# Reading a Binding Site: Exposed Phenylalanine, Surrounding Arginines

One phenylalanine stands out on this target: an aromatic ring on a surface strand, with greasy side chains beside it and several arginines around it. The target is a DUF190 domain-containing protein from Rubrobacter, and the binder is a 76-residue minibinder. Every structure and every binding outcome below is a computed prediction from a modeled complex, not a measurement.

Target sequence: MSYSDATRARVYLRESAEFRGEPTYRLIVQAFRRAGITDLSVHRGIMGFDRASGVLSSRPLRFHADLPLVVEAVGDREQVESALPEIRSCLSRGLITLSDVQLYVSD

Starting binder sequence: PSEFVRELEALADKLGLEVVYDGPGVPGVRPVTDDPKDPAFNLIPPEGDPEEVVERITDEEWDRLESLMEKIKAEL

Folding the sequences together gives this model.
Amino acid sequence: MSYSDATRARVYLRESAEFRGEPTYRLIVQAFRRAGITDLSVHRGIMGFDRASGVLSSRPLRFHADLPLVVEAVGDREQVESALPEIRSCLSRGLITLSDVQLYVSD
Amino acid sequence: PSEFVRELEALADKLGLEVVYDGPGVPGVRPVTDDPKDPAFNLIPPEGDPEEVVERITDEEWDRLESLMEKIKAEL
């Protein structure tokens, strides 16, 4: 078993975000997949905010069609970075961050 | 200036929620967006049964969580 170096991207957006009639989170997932990334997840929050939104909440008995999402991708730096231009083109507002991580890899 | 964040973290921990945040000043993180000064703060339920977590949050706890989030956002 060993560790390998990798790059993690996190894309913060709203569940309701759309670009040209398509849900933005789907376009982000597709962009990462086209870049060859297989370590990809979408996390839905119960409450949160970013620059593009006020505080979003899943509190019961309220209209909550719009919750925060975090799309997380882990891959080689080149793979991750190759997806960013497409993601930036469909994400009008939102935070994208990169960080260096180590992946635990079984032999 | 971060007293609301500390309180949010304590309440989230009590409720079994993770505070996930990113932005300027987070160690080892490089923002890629046009305005990297804007952080994101999210409460993420644990894997498993997120509905159970949401259902046990009281109205008072919801009020406090929402108030803290608004105050943190206003500080930024």
């Amino acid at each position: 078993m060993s560790y390998s170096d990798a790059t993690r991207a996190r894309v913060y957006l709203r569940e309701s975000a759309e670009f040209r009639g398509e849900p933005t989170y789907r376009l982000i997932v597709q962009a990462f997949r086209r870049a060859g990334i297989t370590d990809l997840s979408v996390h839905r929050g119960i409450m949160g905010f970013d620059r593009a939104s006020g505080v979003l909440s899943s509190r019961p008995l309220r209209f909550h069609a719009d919750l925060p999402l975090v799309v997380e991708a882990v891959g080689d730096r080149e793979q991750v970075e190759s997806a960013l231009p497409e993601i930036r083109s469909c994400l009008s507002r939102g935070l994208i961050t990169l960080s260096d991580v180590q992946l635990y890899v079984s032999d | 200036p971060s007293e609301f964040v500390r309180e949010l973290e304590a309440l989230a921990d009590k409720l079994g929620l993770e505070v996930v945040y990113d932005g300027p000043g987070v160690p080892g993180v490089r923002p890629v967006t046009d305005d990297p000064k804007d952080p994101a703060f999210n409460l993420i339920p644990p894997e498993g049964d997120p509905e159970e977590v949401v259902e046990r949050i009281t109205d008072e706890e919801w009020d406090r969580l929402e108030s803290l989030m608004e105050k943190i956002k206003a500080e930024l």

The ring belongs to target Phe49. Near it lie target Ile46, Met47 and Val55, while Arg10, Arg51, Arg59 and Arg62 supply positive charge. In the starting model, the binder covers this surface with its third helix and a strand around residues 40 to 44, and its first two strands reach target Tyr12, Thr97 and Leu98. Each candidate below changes the template, meaning the best design so far. Try to guess each outcome before reading the result.

## 1. p.Asp22Glu

Binder Asp22, on the first strand, forms a salt bridge with target Arg10, hydrogen-bonds to Tyr12 and Thr97, and touches both. What happens when the acid becomes one carbon longer?

Result: The candidate is predicted to bind more weakly, so the starting design remains the template. Glu22 pairs with both Arg8 and Arg10 and still hydrogen-bonds to Thr97, but its hydrogen bond to Tyr12 is gone. The longer side chain probably fits this spot less well, even with its charge intact.

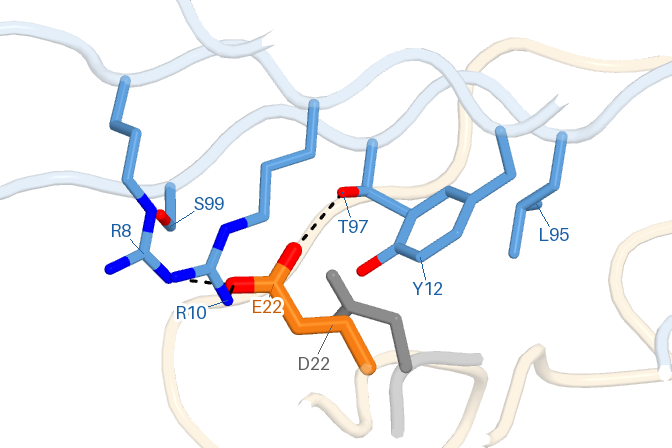
Close-up of p.Asp22Glu near target Arg8, Arg10, Tyr12 and Thr97, with the old side chain gray, the new one orange and the target's residues blue. Only one of the repeated predictions is pictured each time, with dashes for its possible hydrogen bonds; a bond that most other predictions lack is treated as absent in the text.

## 2. p.Asp22Asn

The same position now receives an amide of nearly the same size as the original acid. Can a neutral side chain stand in for Asp22 beside Arg10, Tyr12 and Thr97?

Result: This candidate is expected to be a much weaker binder, and the template stays as it is. The model no longer places the binder reliably, so there are no new contacts to interpret. Asparagine has no negative charge to pair with Arg10, which is a likely part of the problem.

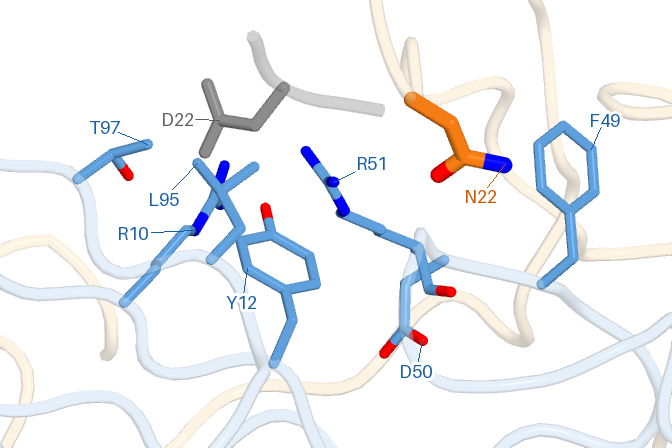
Close-up of p.Asp22Asn, laid onto the earlier design's pose, near target Arg10, Tyr12 and Thr97.

## 3. p.Asp63Leu

Binder Asp63, on the third helix, forms a salt bridge with target Arg59. How does the design fare with a greasy leucine there?

Result: It underperforms the template in silico by a wide margin and is not carried forward. Again, no dependable pose emerges. Leucine cannot form a salt bridge, so the likely cost is an unpaired Arg59.

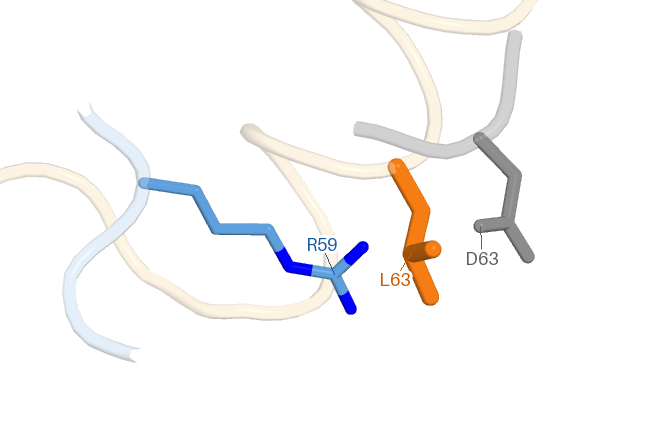
Close-up of p.Asp63Leu near target Arg59.

## 4. p.Ala40Leu, p.Phe41Tyr and p.Glu70Arg

Three substitutions arrive together. Binder Ala40 touches target Tyr12; its strand neighbor Phe41 lies against Phe49 and shares a backbone-to-backbone hydrogen bond with it; Glu70, on the third helix, touches Val55. Is the combination stronger or weaker?

Result: Predicted binding is greatly diminished, and the template is unchanged. Without a trustworthy pose, the contacts cannot explain the drop, and nothing here shows which of the three substitutions is responsible.

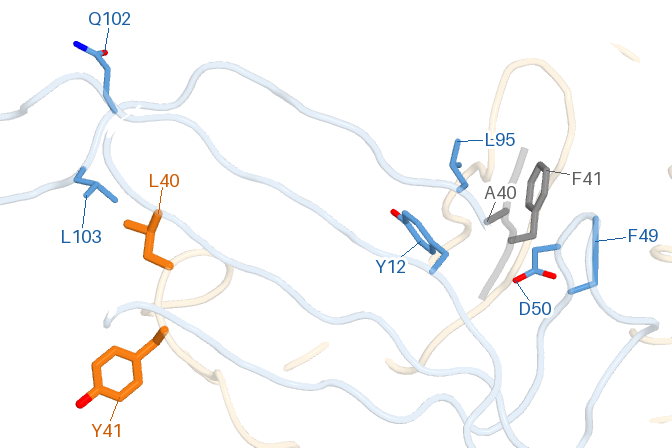
Close-up of p.Ala40Leu and p.Phe41Tyr, laid onto the earlier design's pose, near target Tyr12, Phe49, Asp50 and Leu95.

## 5. p.Val29Thr

Binder Val29, on the second strand, rests against target Thr97. Threonine has a similar shape but carries a hydroxyl group. Does the exchange help or hurt?

Result: The candidate is predicted to bind more tightly and becomes the new template. Thr29 itself makes only light contact with Leu98 and Ser99, while binder Asn42 gains contact with Val70. A polar side chain may simply suit this edge, where Thr97 and Ser99 are polar too, though such small changes do not fully explain the gain.

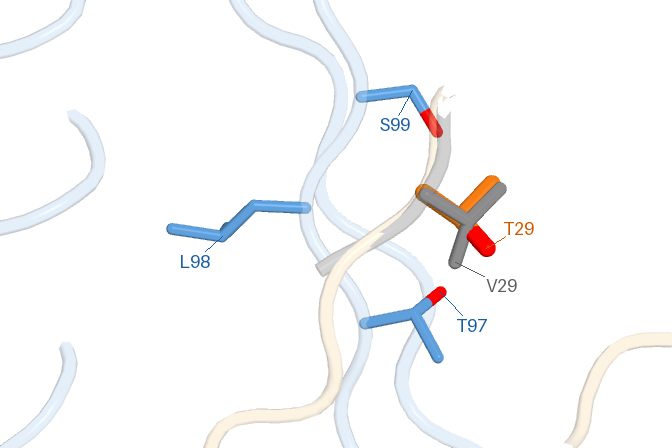
Close-up of p.Val29Thr near target Thr97, Leu98 and Ser99.

## 6. p.Phe41Gln

Phe41 is now tested alone. It lies against target Phe49 and pairs with it through the backbone. Can a polar glutamine take over?

Result: Affinity is expected to fall sharply, so the template from candidate 5 stands. The model finds no reliable arrangement. Glutamine is polar and lacks an aromatic ring, which probably makes it a poor partner for Phe49.

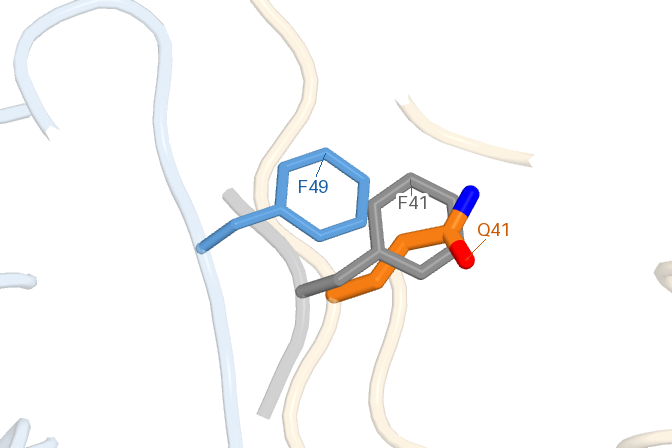
Close-up of p.Phe41Gln near target Phe49.

## 7. p.Asp35Ala, p.Trp62His and p.Glu66Met

In the template, loop residue Asp35 has no steady target contact. On the third helix, Trp62 covers target Met47, Arg59 and Pro60, while Glu66 touches Met47, hydrogen-bonds to Ser57 and forms a salt bridge with Arg59. What do the three substitutions do together?

Result: The candidate is predicted to bind far more weakly and is set aside. Ala35 now touches Ile96, His62 keeps Met47 and Arg59 and hydrogen-bonds to Ser57, and Met66 reaches Met47 and Val55. Elsewhere, the salt bridge between binder Asp22 and target Arg10 disappears. Losing the negative charge of Glu66 beside Arg59 may contribute, but the three effects cannot be separated.

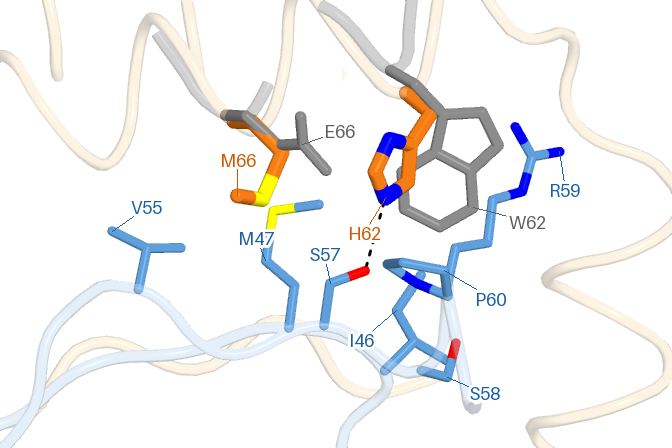
Close-up of p.Trp62His and p.Glu66Met near target Met47, Val55, Ser57, Arg59 and Pro60.

## 8. p.Pro45Asp, p.Trp62Phe and p.Leu76Met

Binder Pro45, in a loop, touches target Ile46. Trp62 covers Met47, Arg59 and Pro60, and Leu76, near the chain's end, lies against Phe49. Does this trio improve the template?

Result: No; it is expected to be a much weaker binder, and the template holds. Asp45 has no steady contact, Phe62 touches Met47, Ser57 and Arg59, and Met76 still meets Phe49. The contact between binder Val54 and target Ile46 is lost, as is the Asp22 salt bridge with Arg10. A charged residue is a doubtful match for greasy Ile46, but the blame cannot be assigned to one substitution.

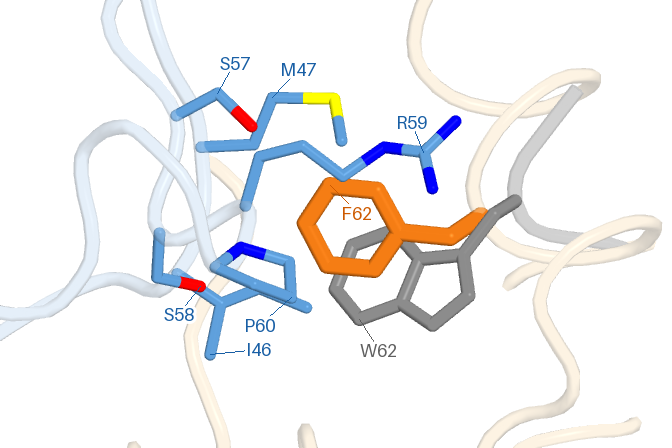
Close-up of p.Trp62Phe near target Ile46, Met47, Ser57, Arg59 and Pro60.

## 9. p.Ile72Pro

Binder Ile72 sits on the third helix and touches target Phe49. What follows from placing a proline there?

Result: Predicted binding drops by a large amount, and the template is retained. Pro72 has no steady target contact. Nearby, Met69 loses Phe49 and Glu66 loses its hydrogen bond to Ser57. Proline tends to disrupt helices, so the whole helical face has probably been disturbed.

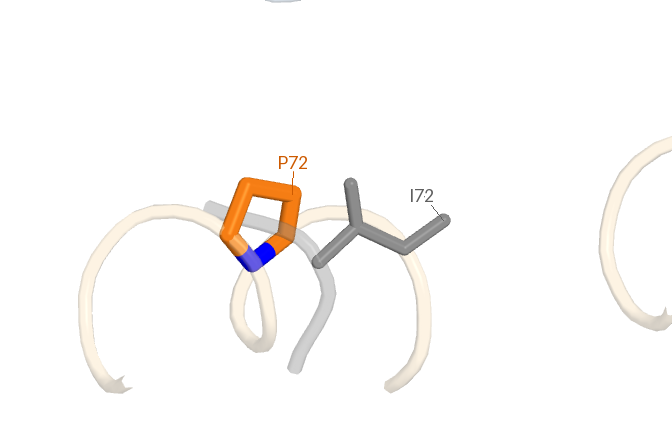
Close-up of p.Ile72Pro, with the old binder laid onto the new pose and no target residue close enough to be drawn.

## 10. p.Leu65Ile

Binder Leu65, also on the third helix, lies against target Met47. Isoleucine has the same number of atoms but branches closer to the backbone. Is that difference enough to matter?

Result: Yes; the candidate is predicted to bind more weakly, and the template does not change. Ile65 still touches Met47, but Glu66 loses its hydrogen bond to Ser57 and Glu70 loses contact with Val55. The different shape may fit less comfortably here, since greasiness and size hardly change.

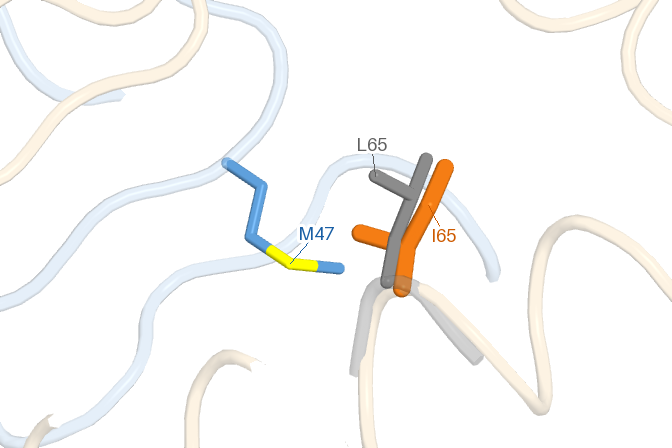
Close-up of p.Leu65Ile near target Met47.

## 11. p.Lys73Trp

Binder Lys73, on the third helix, lies along target Phe49, and its side chain hydrogen-bonds to the backbone of Asp50 and Ser53. Would a large aromatic ring do better?

Result: It underperforms in silico, leaving the template in place. Trp73 touches Phe49, Asp50 and Arg51, so it has plenty of contact, but both hydrogen bonds are gone. Losing those polar links probably costs more than the broad ring returns.

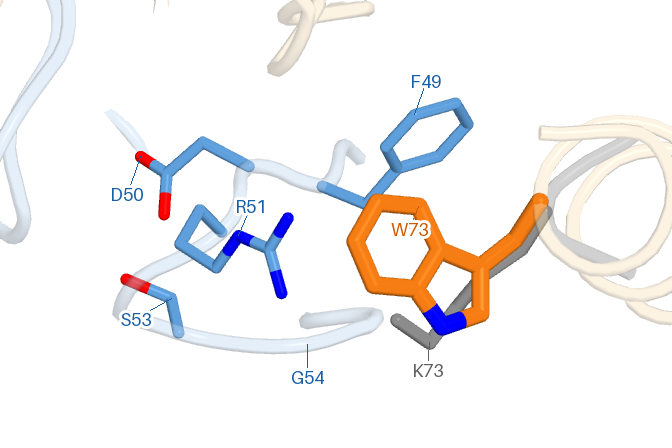
Close-up of p.Lys73Trp near target Phe49, Asp50, Arg51 and Ser53.

## 12. p.Ala40Leu

This substitution now stands alone. Small Ala40 touches target Tyr12 from the binder's third strand. Does a larger greasy side chain enhance affinity?

Result: It is expected to reduce affinity, so the template is kept. Leu40 does touch more of the target: Tyr12, Asp50 and Leu95. Yet two salt bridges vanish elsewhere, Asp22 with Arg10 and Asp34 with Arg88. The added bulk may push the binder slightly out of place.

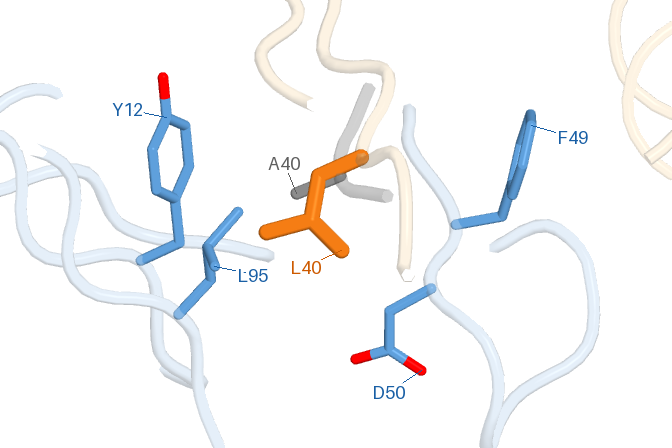
Close-up of p.Ala40Leu near target Tyr12, Asp50 and Leu95.

## 13. p.Pro39Tyr

Binder Pro39, in the loop before the third strand, only grazes target Phe49, Asp50, Arg51 and Leu95. What might a tyrosine do there?

Result: The candidate outperforms the template in silico and replaces it. Tyr39 lies firmly against Phe49, Asp50 and Arg51 and adds a backbone-to-backbone hydrogen bond with Arg51. Binder Asp38 loses its contact with Arg51 and Asn42 its contact with Val70. The large aromatic side chain probably more than compensates by covering surface that proline left open.

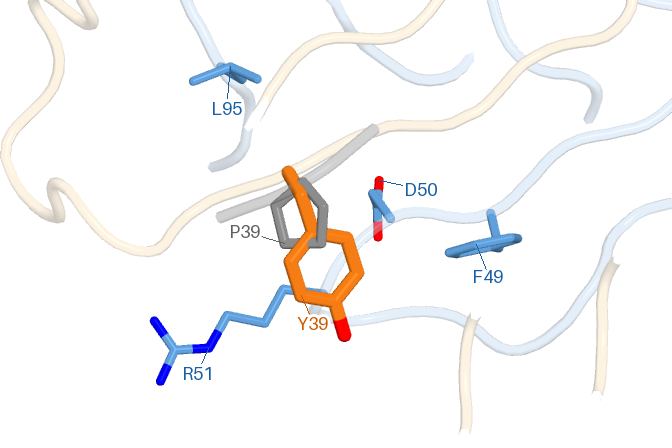
Close-up of p.Pro39Tyr near target Phe49, Asp50, Arg51 and Leu95.

## 14. p.Ala40Leu, p.Asn42Ile and p.Leu43Phe

Three neighbors on the third strand change at once. Ala40 touches target Tyr12, Asn42 touches Pro68, and Leu43 lies against Met47 while its backbone hydrogen-bonds with the backbones of Ile46 and Met47. Does more greasy bulk along this strand pay off?

Result: The prediction is a far weaker binder, and the Tyr39 design remains the template. Leu40 only brushes Phe49 and Asp50, Ile42 moves to Phe49, and Phe43 lands on Pro68 and Val70. Tyr39 also loses Phe49. The extra bulk has probably shifted the strand. Although p.Ala40Leu alone is also predicted to weaken binding, the share of each substitution in this larger drop is unknown.

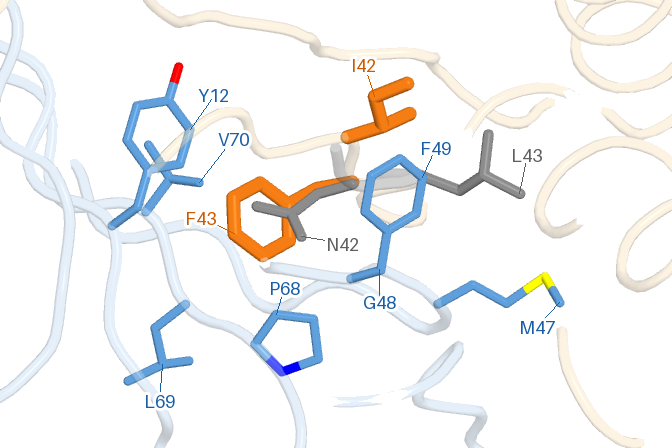
Close-up of p.Asn42Ile and p.Leu43Phe near target Met47, Phe49, Pro68 and Val70.

## 15. p.Thr33Asn

Binder Thr33, in a loop, touches target Leu95 and Ile96. Asparagine brings an amide group. Which way does affinity move?

Result: Hardly at all; the candidate is expected to match the template, which is left unchanged. Asn33 keeps Leu95, and its side chain hydrogen-bonds to the backbone of Gly94 and Ile96. These new bonds probably just offset the lost contact with Ile96.

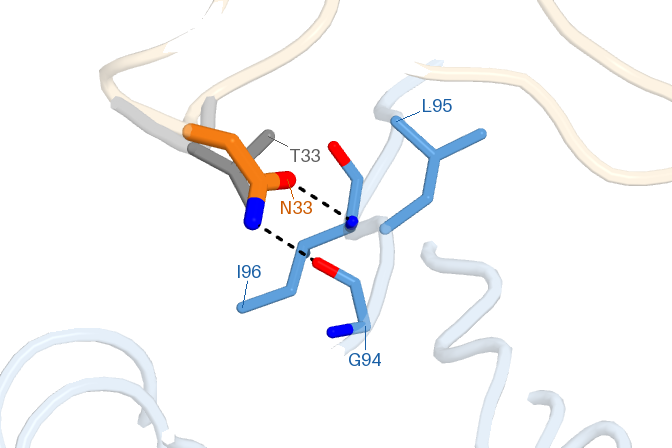
Close-up of p.Thr33Asn near target Gly94, Leu95 and Ile96.

## 16. p.Lys37Asp, p.Phe41Met and p.Asn42Val

Binder Lys37, in a loop, comes only lightly near target Arg51. Phe41 lies against Phe49 and pairs with its backbone, and Asn42 touches Pro68. How does the combined candidate compare?

Result: It is predicted to bind more tightly and becomes the template. Asp37 still only skims Arg51, Met41 preserves both Phe49 interactions, and Val42 now touches Tyr12, Pro68 and Val70. Lys73 also gains a hydrogen bond to the backbone of Arg51. Greasy valine plausibly suits the Pro68 and Val70 patch better than asparagine, but the gain belongs to the set, not to any one member.

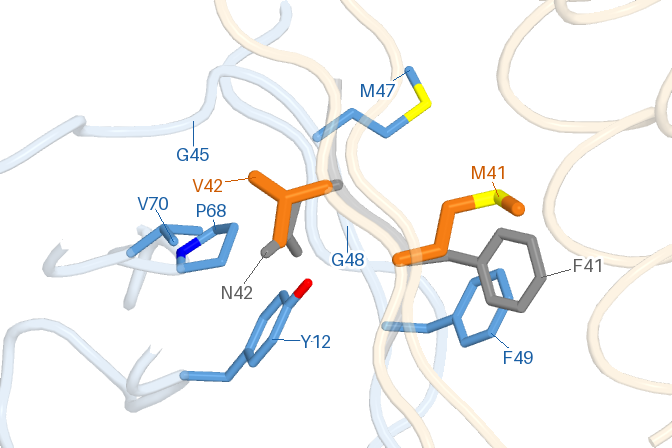
Close-up of p.Phe41Met and p.Asn42Val near target Tyr12, Phe49, Pro68 and Val70.

## 17. p.Val32Thr, p.Val42Glu and p.Ile72Val

Binder Val32, in a loop, touches target Leu84, Ile96 and Leu98, and its backbone hydrogen-bonds to Arg88 and Ile96. Val42 covers Tyr12, Pro68 and Val70, and Ile72 touches Phe49. Do these substitutions boost binding?

Result: They are predicted to diminish it, and the template stays. Thr32 keeps its contacts and adds side-chain hydrogen bonds to Arg88 and the backbone of Ile96. Glu42 touches the same three residues as before, but Val72 scarcely reaches Phe49, and Asp34 loses its salt bridge with Arg88. The smaller side chain at 72 may matter, though the substitutions are not tested separately.

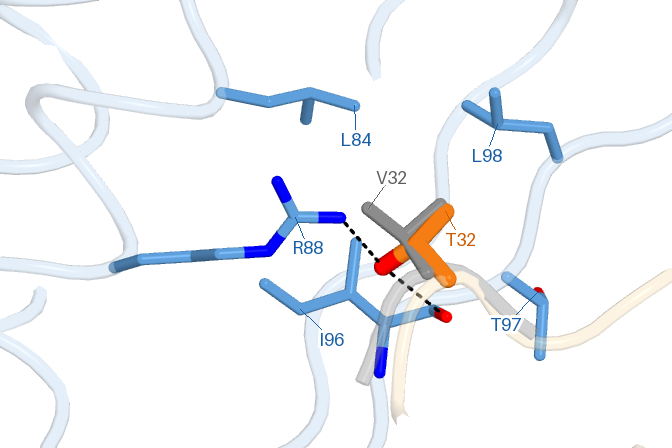
Close-up of p.Val32Thr near target Leu84, Arg88, Ile96 and Leu98.

## The best design

The best design overall is candidate 16, which carries p.Val29Thr, p.Lys37Asp, p.Pro39Tyr, p.Phe41Met and p.Asn42Val. It is expected to be a much stronger binder than the starting design.

Final binder sequence: PSEFVRELEALADKLGLEVVYDGPGVPGTRPVTDDPDDYAMVLIPPEGDPEEVVERITDEEWDRLESLMEKIKAEL

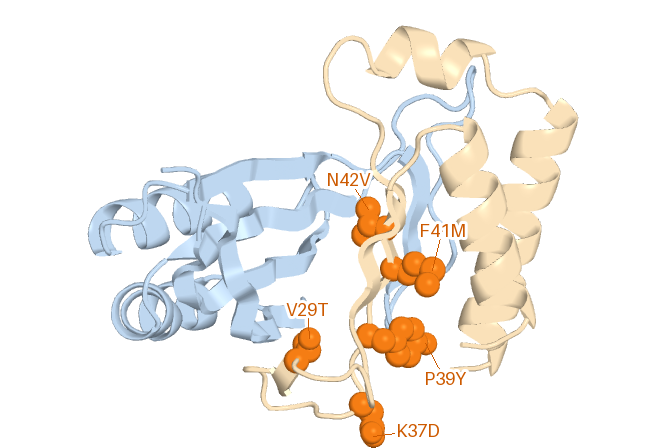
The whole final complex, with the target pale blue, the binder pale orange and the side chains that differ from the start shown as orange spheres.

## What this target wants from a binder

The predictions favor a greasy surface over target Phe49 and Met47, framed by well-placed acids. Around Phe49, tyrosine at binder position 39 is favored over proline. Position 41 calls for a greasy residue: phenylalanine and methionine both appear in successful templates, whereas glutamine is strongly disfavored. Leucine at 65 is preferred to isoleucine against Met47. Lysine at 73 is preferred to tryptophan, probably because it can both lie along Phe49 and hydrogen-bond to nearby backbone.

The target's arginines call for acids. Aspartate at 22 is favored over the longer glutamate and, by much more, over neutral asparagine. Aspartate at 63 is favored over leucine opposite Arg59. Glutamate at 66 appears useful for the same reason, but its replacement is seen only alongside other substitutions.

At the edges, threonine at 29 is preferred to valine, and position 33 accepts threonine or asparagine equally. Valine at 42 looks suited to the Pro68 and Val70 patch, and tryptophan at 62 looks worth keeping, but both impressions rest on combined substitutions.

The predictions advise against proline within the third helix at 72, against leucine at 40, where small alanine does better, and against giving up the charges at 22 and 63. They also caution that extra contacts alone are no guarantee: Leu40 touches more of the target, yet is expected to bind more weakly.